Interviewer: What is the target?

Designer: It is a RES domain-containing protein from Gammaproteobacteria, possibly just one domain of it. The binder is a 66-residue minibinder.

Interviewer: These are the starting sequences.

Target: MLYAVEFLTNPRLRDEVGNIRLVPPEERIYGNGASWSMAAFTHLPVDGRGGCFNRDFGIYYCAADKVVAIAESSFHRARFLRESRIDRTTQEMRVIRAQLGPVILHDVRHLDGDAIYDPNDYREGQQLGYGLRDAKSYGVRYRSVRAKGECYGVMRPKALSDAIHWHYLRYHYDQGMIVEVESLDGSGRG

Binder: MKFDITEAFFLDDDDIVYELSVFEEDDGLPAARAIRKDGNRLQLPYLRAKTLDELQEQIAEFLRRR

Backbone model:
């Protein structure tokens, strides 16, 4: 079981139809929970630096340990808010839980210290990501640079199943960083 | 683009991890060897296929047959 944390009020969460053409027909998934996993592949960042291994294609970023997923998403959410020149706010986040497999995944944890792990410069990681995508990899297993633990970048929706909305979090942002993570347990959200 | 990663793993339906090497042959086709479970090497025929998806199916079949 893997956890992803997504910002609640971005376009991906408004249930507007993403661009399905970004996913080849043979790679699309359907059925219960598919919309939760597919959002990462049908909605791309408009601009900016992208993710650790992608820029103009989708990756479902997740971790087996929810603490790692929160640390990774906290960093990226804080950076977005800081670059948007916001001083203090709250951000409501959605925790998605999904099953990964049965698949082959490429493992880059042995490349610890390589440029793909630069916490601020994603260019080398993105070059690796293009190579993996071109090879039709199901994804990458890598070490988190934000917390102790490992992460997955899933590159093909077919690797994911049984995705559900697990619960809500509220991130408290102050002066460039997430200073508190509050669990909302769905019902508190209303 | 340079792509030089041979360490991989197969995650089965029961979340069991099998560590393996996946690489391209001279003709560009994927192959796998050196499957390990819990640090123990399994005896594995050399597996190769036309696509990574087909290689994945061969690994699954090998594991079902013990």
């Amino acid at each position: 079981m893997l956890y992803a944390v997504e910002f609640l009020t971005n376009p991906r969460l408004r249930d507007e139809v993403g661009n399905i053409r970004l996913v080849p027909p043979e790679e699309r998934i359907y059925g219960n929970g598919a919309s939760w996993s597919m959002a990462a592949f049908t909605h791309l960042p408009v601009d900016g630096r992208g993710g650790c291994f992608n820029r103009d294609f989708g990756i479902y970023y997740c971790a087996a340990d929810k603490v790692v997923a929160i640390a990774e998403s906290s960093f990226h959410r804080a950076r977005f808010l800081r670059e948007s020149r916001i001083d203090r706010t709250t951000q409501e986040m959605r925790v998605i839980r999904a099953q990964l497999g049965p698949v082959i995944l490429h493992d880059v944890r042995h490349l610890d210290g390589d440029a793909i792990y630069d916490p601020n410069d994603y260019r080398e990681g993105q070059q690796l990501g293009y190579g993996l995508r071109d090879a039709k990899s199901y994804g990458v297993r890598y070490r988190s640079v934000r917390a102790k633990g490992e992460c997955y970048g899933v590159m093909r929706p077919k690797a994911l199943s049984d995705a559900i909305h697990w619960h809500y979090l509220r991130y408290h942002y102050d002066q460039g960083m997430i200073v508190e993570v509050e669990s909302l347990d769905g019902s508190g959200r209303g | 683009m340079k792509f030089d990663i041979t360490e991989a793993f197969f995650l089965d339906d029961d979340d069991i991890v099998y560590e393996l090497s996946v690489f391209e042959e001279d003709d560009g086709l994927p192959a796998a060897r050196a499957i390990r479970k819990d640090g123990n090497r399994l005896q594995l025929p050399y597996l190769r296929a036309k696509t990574l998806d087909e290689l994945q199916e061969q690994i699954a079949e090998f594991l079902r047959r013990r």

Where do they meet?

Designer: The site centers on the target strand from Val103 to Asp107, with neighboring loops and a helix bearing Leu128. The binder's first strand runs alongside that strand, with its helix nearby. All structures here are computed, and so is every verdict on whether binding rises, falls or holds. Each mutant is built on, and compared with, the incumbent, the best design so far.

Interviewer: What does V22T do?

Designer: It is predicted to destabilize the complex greatly. Val22, on the binder's second strand, only grazes the target's Ile104 and His106, yet with threonine no reliable binding mode emerges. The two side chains are similar in shape, so the added hydroxyl may be unwelcome in a partly buried spot.

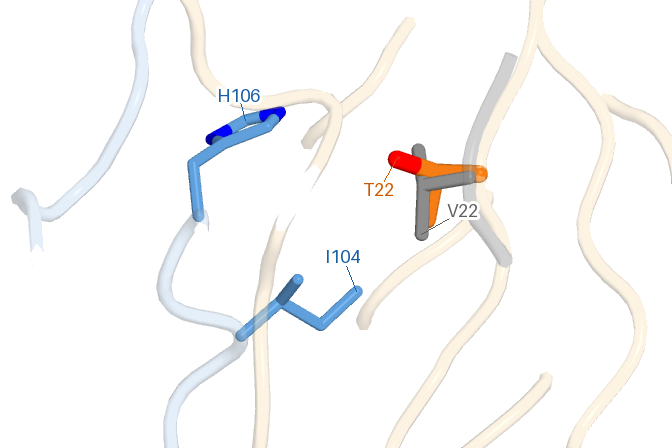
V22T is shown near the target's Ile104 and His106, with the old side chain gray, the new one orange and target residues blue. In every panel, a dashed line is a polar contact in that particular model; the text follows the consensus of the predictions, so the two can differ.

Interviewer: And E7Y+V22L?

Designer: Predicted binding is weaker. On the binder's first strand, Tyr7 keeps the glutamate's backbone hydrogen bond to the target's Asp107 and its packing on His110. Leu22 now rests on the target's His106, and binder Leu20 reaches Ile104. However, binder Ile5 loses the target's Val108 and Leu128, and binder Gln56 loses a hydrogen bond to Tyr138. The larger side chains may shift the fit.

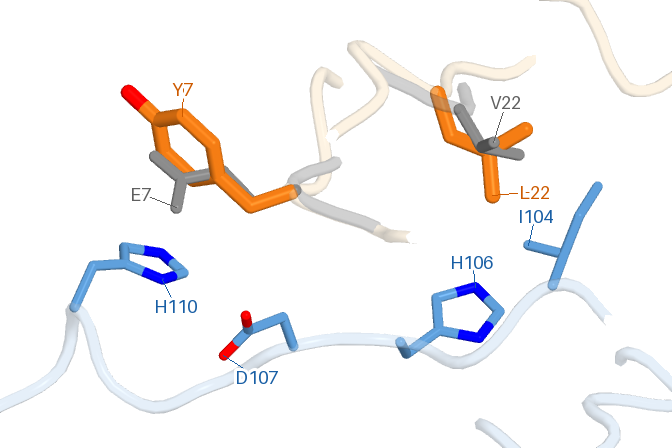
E7Y+V22L appears with the target's Ile104, His106, Asp107 and His110.

Interviewer: What about F3Y+Q56L?

Designer: Predicted binding is much weaker, and the binder cannot be placed with confidence. Its Phe3, in the opening loop, lies against the target's Leu128, Gly131, Leu132 and Ala135, a greasy patch that may not suit a hydroxyl. Its helix residue Gln56 hydrogen-bonds to the target backbone at Pro102 and Ile104, which a leucine side chain cannot do. Either substitution could be responsible.

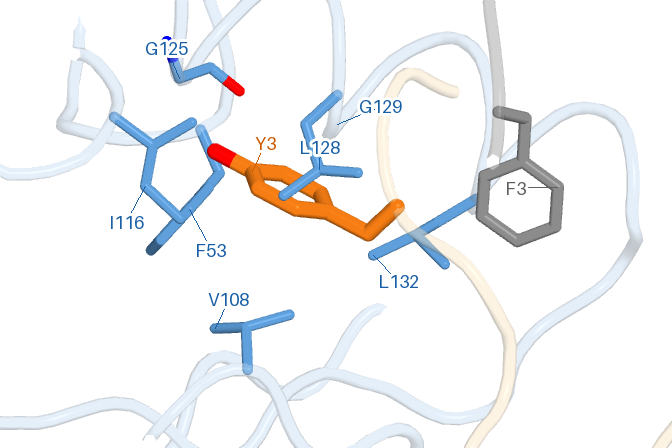
F3Y is drawn among target residues including Val108, Leu128 and Leu132.

Interviewer: How does F9V+F10Y fare?

Designer: This pair is predicted to stabilize the complex and becomes the incumbent. Both positions are on the binder's first strand. Val9 keeps the backbone bond to the target's Leu105 and the packing on Leu105 and Arg141, while trading Tyr152 for Asp107. Tyr10 stays on the target's Pro102 and Val103 but leaves Ile104, and binder Gln56 loses its bond to Tyr138. The contacts show no obvious gain, though valine's preference for strands may help.

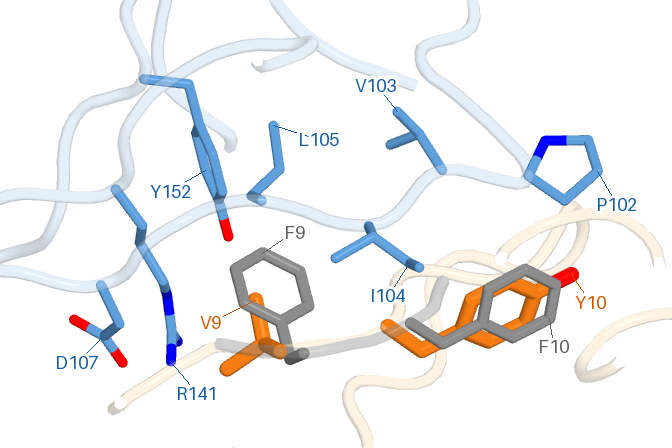
F9V+F10Y is shown with the target's Pro102 through Leu105, Asp107, Arg141 and Tyr152.

Interviewer: What happens with D53L+L55P, in the binder's helix?

Designer: The complex is predicted to be far less stable, with no dependable arrangement. Binder Asp53 forms salt bridges with the target's Arg156 and Lys158 and a hydrogen bond with Tyr138, none of which leucine can supply. Binder Leu55 sits against the target's Ile104, and proline there could also disrupt the helix.

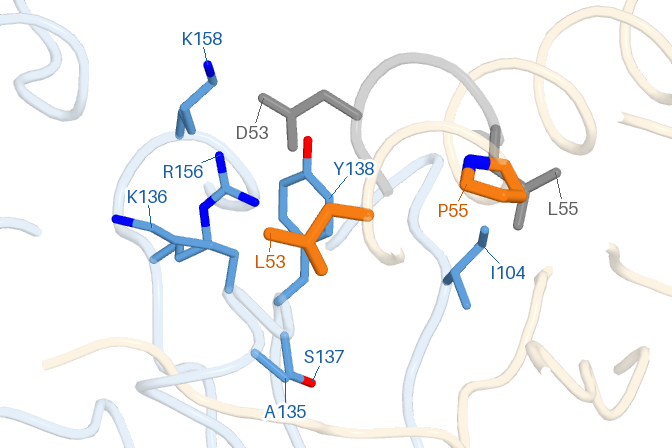
D53L+L55P appears beside the target's Ile104, Tyr138, Arg156 and Lys158.

Interviewer: And V9R+Q56Y?

Designer: Predicted binding weakens sharply, and the binder's position becomes uncertain. Arginine in place of binder Val9 would bring a positive charge near the target's Arg141. Tyrosine in place of binder Gln56 would swap the amide that bonds to the target backbone for a bulky ring. Both are plausible causes.

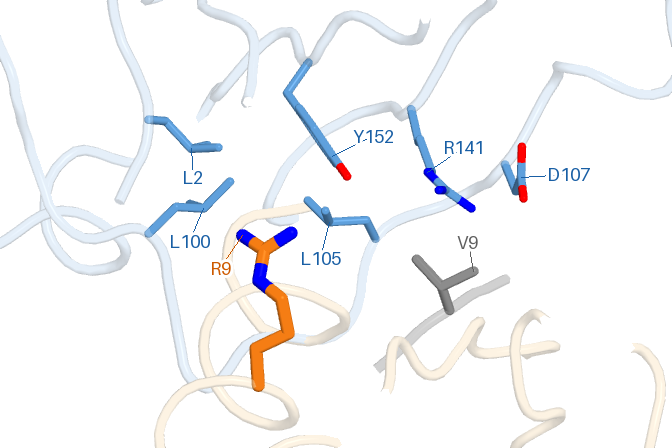
V9R is drawn near the target's Leu105, Asp107, Arg141 and Tyr152.

Interviewer: What of L55F+Q56R?

Designer: It is predicted to destabilize the complex severely, leaving no trustworthy placement. Both binder residues normally lie against the target's Ile104, so enlarging them together may crowd it. Arginine can donate hydrogen bonds, but cannot both donate and accept as glutamine's amide does.

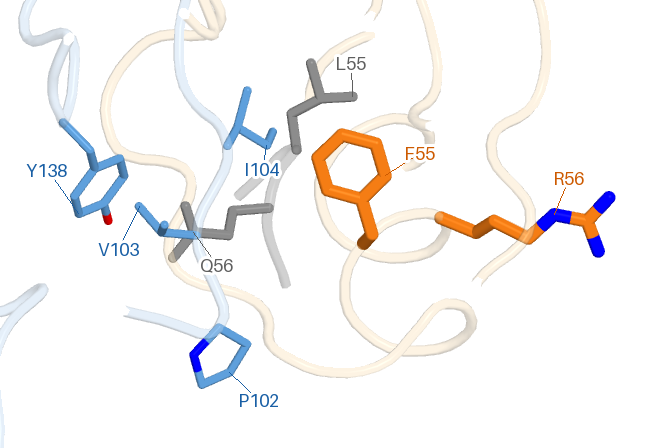
L55F+Q56R is shown against the target's Pro102, Val103, Ile104 and Tyr138.

Interviewer: How about M1T+Q56L?

Designer: Predicted binding is far weaker, again without a convincing complex. Met1, at the binder's tip, merely brushes the target's Gly131. That makes the loss of binder Gln56's hydrogen bonds the likelier cause, although this mutant does not isolate it.

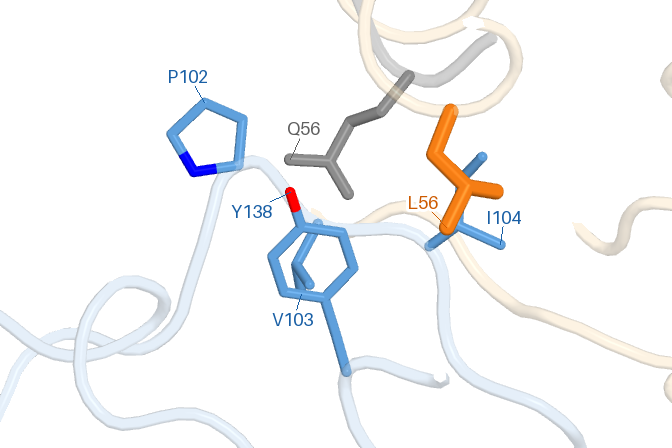
Q56L appears with the target's Pro102, Val103, Ile104 and Tyr138.

Interviewer: What does F3L+E7Y do?

Designer: It is predicted to destabilize the complex. Binder Leu3 makes no lasting contact, whereas phenylalanine covered the target helix from Leu128 to Ala135, so leucine may be too short. Binder Tyr7 retains the backbone bond to the target's Asp107 but no longer leans on His110.

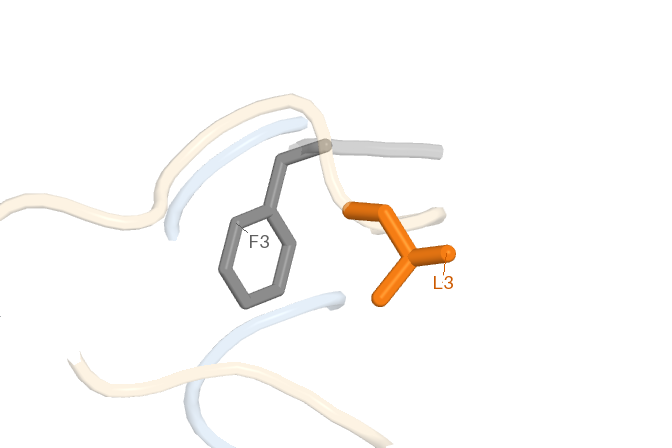
F3L is shown with no target residue close enough to be drawn.

Interviewer: And D12I+D53V?

Designer: Predicted binding drops steeply, and no clear binding mode remains. Asp12, on the binder's first strand, only skims the target's Gln99, Leu100 and Pro102. Binder Asp53 probably matters more, since valine cannot pair with the target's Arg156 and Lys158 or bond to Tyr138.

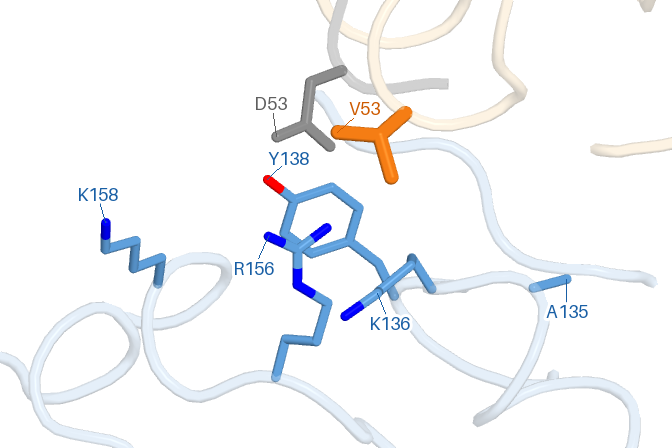
D53V is drawn near the target's Tyr138, Arg156 and Lys158.

Interviewer: What comes of A8E+L52E?

Designer: These substitutions are predicted to destabilize the complex strongly, and the docking becomes unreliable. Ala8, on the binder's first strand, lightly touches the target from Ile104 to Asp107, while Leu52, on its helix, grazes Ala135 through Ser137. Glutamates there might be partly buried without a partner, and Glu8 might be repelled by the target's Asp107.

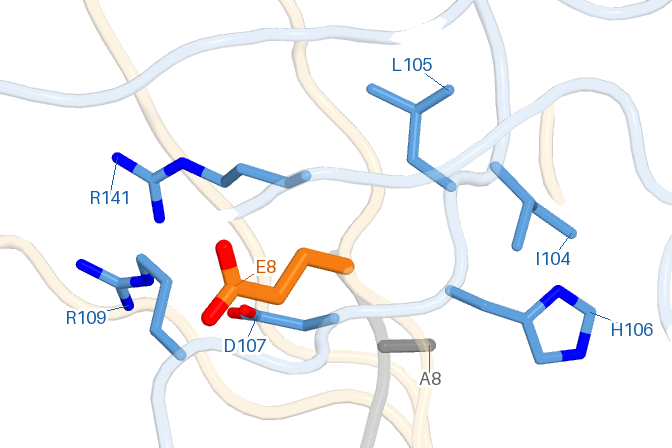
A8E is shown beside the target's Ile104 through Asp107, Arg109 and Arg141.

Interviewer: What about Y10A?

Designer: Predicted binding is much weaker, with no well-defined complex. Binder Tyr10 covers the target's Pro102 and Val103, and alanine's methyl group cannot replace that surface. As this is a lone substitution, it points to a need for a large side chain here. Aromatic rings generally stack well on proline.

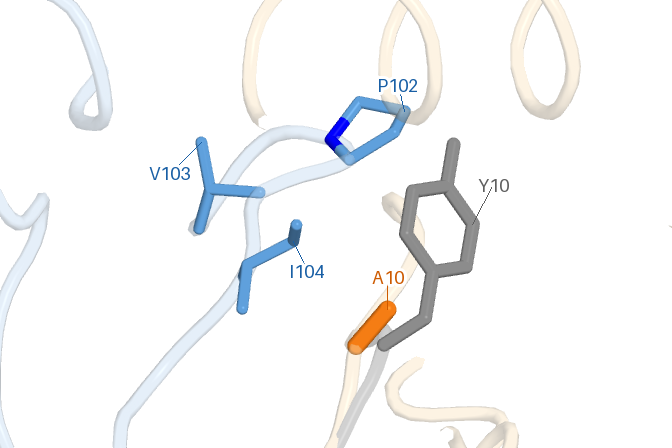
Y10A appears with the target's Pro102, Val103 and Ile104.

Interviewer: How does L11I+E19D turn out?

Designer: Predicted binding is stronger, so both substitutions join the incumbent. Binder Ile11 keeps the backbone bond to the target's Val103 but gives up leucine's packing on Leu100. On the binder's second strand, Glu19 barely reached the target's Arg109, and Asp19 sits near the like-charged Asp107. These contacts do not explain the gain. Isoleucine's branching may steady the first strand, but neither substitution can be credited alone.

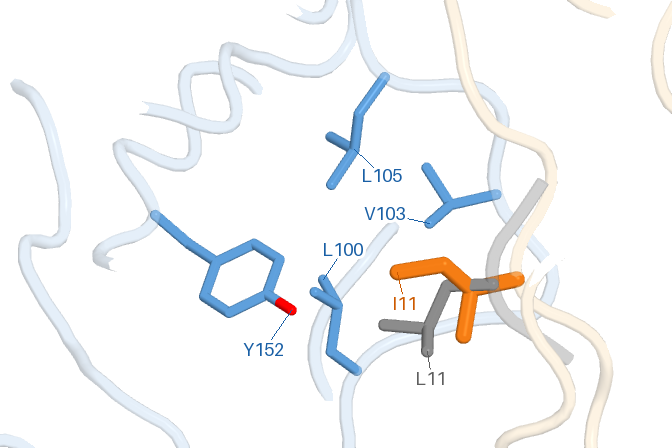
L11I is drawn with the target's Leu100, Val103, Leu105 and Tyr152.

Interviewer: And L55F+Q56I?

Designer: The pair is predicted to destabilize the complex substantially. Binder Phe55 packs on the target's Ile104, which Leu55 only grazes in the incumbent. Binder Tyr10 and Leu20 also reach Ile104, though Tyr10 leaves Val103. Binder Ile56 preserves glutamine's packing on the target's Val103, Ile104 and Tyr138, but the hydrogen bonds to the backbone of Pro102 and Ile104 are gone. Extra nonpolar contact apparently cannot replace them.

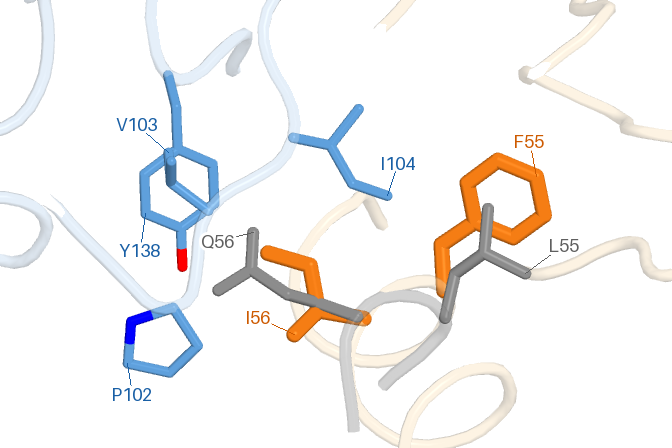
L55F+Q56I is shown with the target's Pro102, Val103, Ile104 and Tyr138.

Interviewer: What does Y10F+D12E do?

Designer: Predicted binding is far weaker. Binder Phe10 covers the target's Pro102 and Val103 as tyrosine did, and Glu12, like aspartate, just brushes Pro102. Elsewhere, binder Ile11 reaches the target's Leu100, and binder Glu7 comes near the like-charged Asp107. Such small shifts do not account for so large a loss, so the missing hydroxyl is only one suspect.

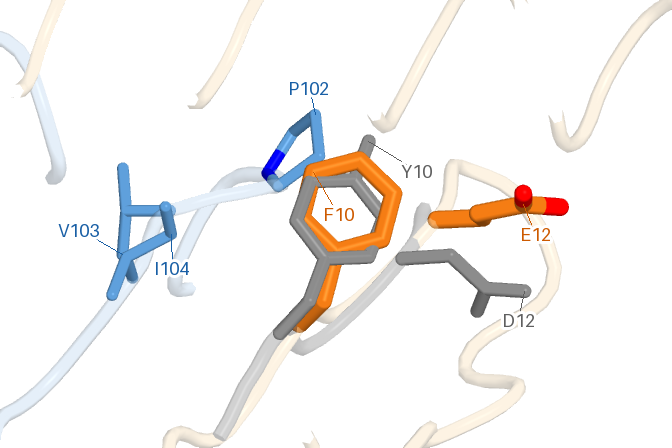
Y10F+D12E appears beside the target's Pro102, Val103 and Ile104.

Interviewer: What about R41P?

Designer: It is predicted to stabilize the complex, and this mutant takes over as incumbent. Position 41 is in a binder loop, where neither residue steadily touches the target. The new contact is elsewhere, between binder Ile5 and the target's His106. Proline may stiffen the loop and help indirectly.

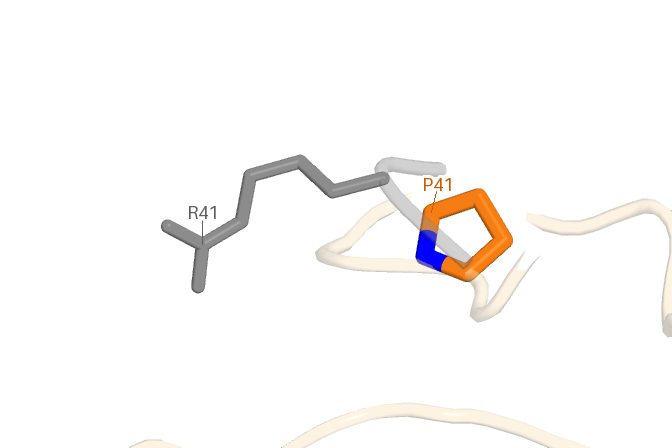
R41P is shown with no target residue near enough to be drawn.

Interviewer: And I11T+V17Y?

Designer: Predicted binding is weaker, despite added contacts. Binder Thr11 keeps the backbone bond to the target's Val103 and packs on Leu100. On the binder's second strand, Val17 only skimmed the target's Arg141, whereas Tyr17 rests on Tyr152. Binder Asp19 gains a salt bridge to Arg141, and binder Asp53 packs on Tyr138. The contacts leave the loss unexplained, though threonine's polarity may be costly in a nonpolar spot.

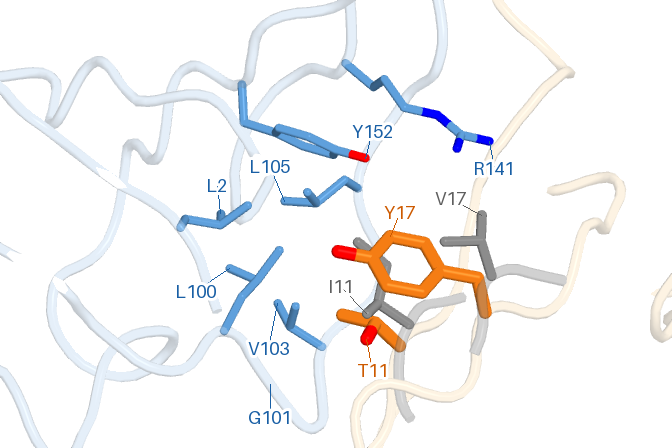
I11T+V17Y is drawn among target residues including Leu100, Val103, Arg141 and Tyr152.

Interviewer: Which design is best overall?

Designer: The one carrying F9V+F10Y+L11I+E19D+R41P. Its predicted binding is much stronger than the starting design's, and its interface is modelled with confidence.

Final binder: MKFDITEAVYIDDDDIVYDLSVFEEDDGLPAARAIRKDGNPLQLPYLRAKTLDELQEQIAEFLRRR

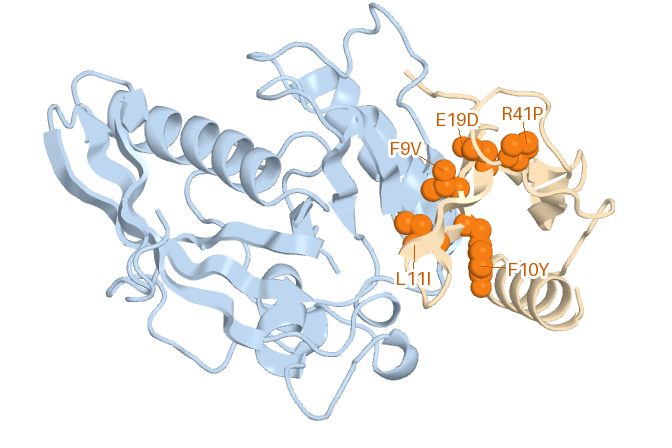
The whole final complex is shown with the target pale blue, the binder pale orange and the side chains that differ from the start as orange spheres.

Interviewer: So what does this target want from a binder?

Designer: The predictions favor a strand that pairs, through the backbone of binder positions 7, 9 and 11, with the target's Asp107, Leu105 and Val103. Along it they favor branched nonpolar residues at 9 and 11 and an aromatic ring at 10 over the target's Pro102, with tyrosine in the best design. Binder Phe3 and Ile5 cover the nonpolar patch around the target's Leu128, while Leu55 and Ile59 cover Ile104.

On the binder's helix, they favor Gln56 for bonding to the target backbone and Asp53 for pairing with Arg156 and Lys158. Every mutant replacing either is predicted to bind far more weakly, though each also carries another substitution. Away from the interface, proline is favored at binder position 41.

The clearest things to avoid in the binder are alanine at 10 and threonine at 22. On evidence from paired substitutions only, the predictions also discourage tyrosine at 7, replacing Phe3, adding charge at 8, 9 or 52, and trading the helix's hydrogen bonds for nonpolar bulk.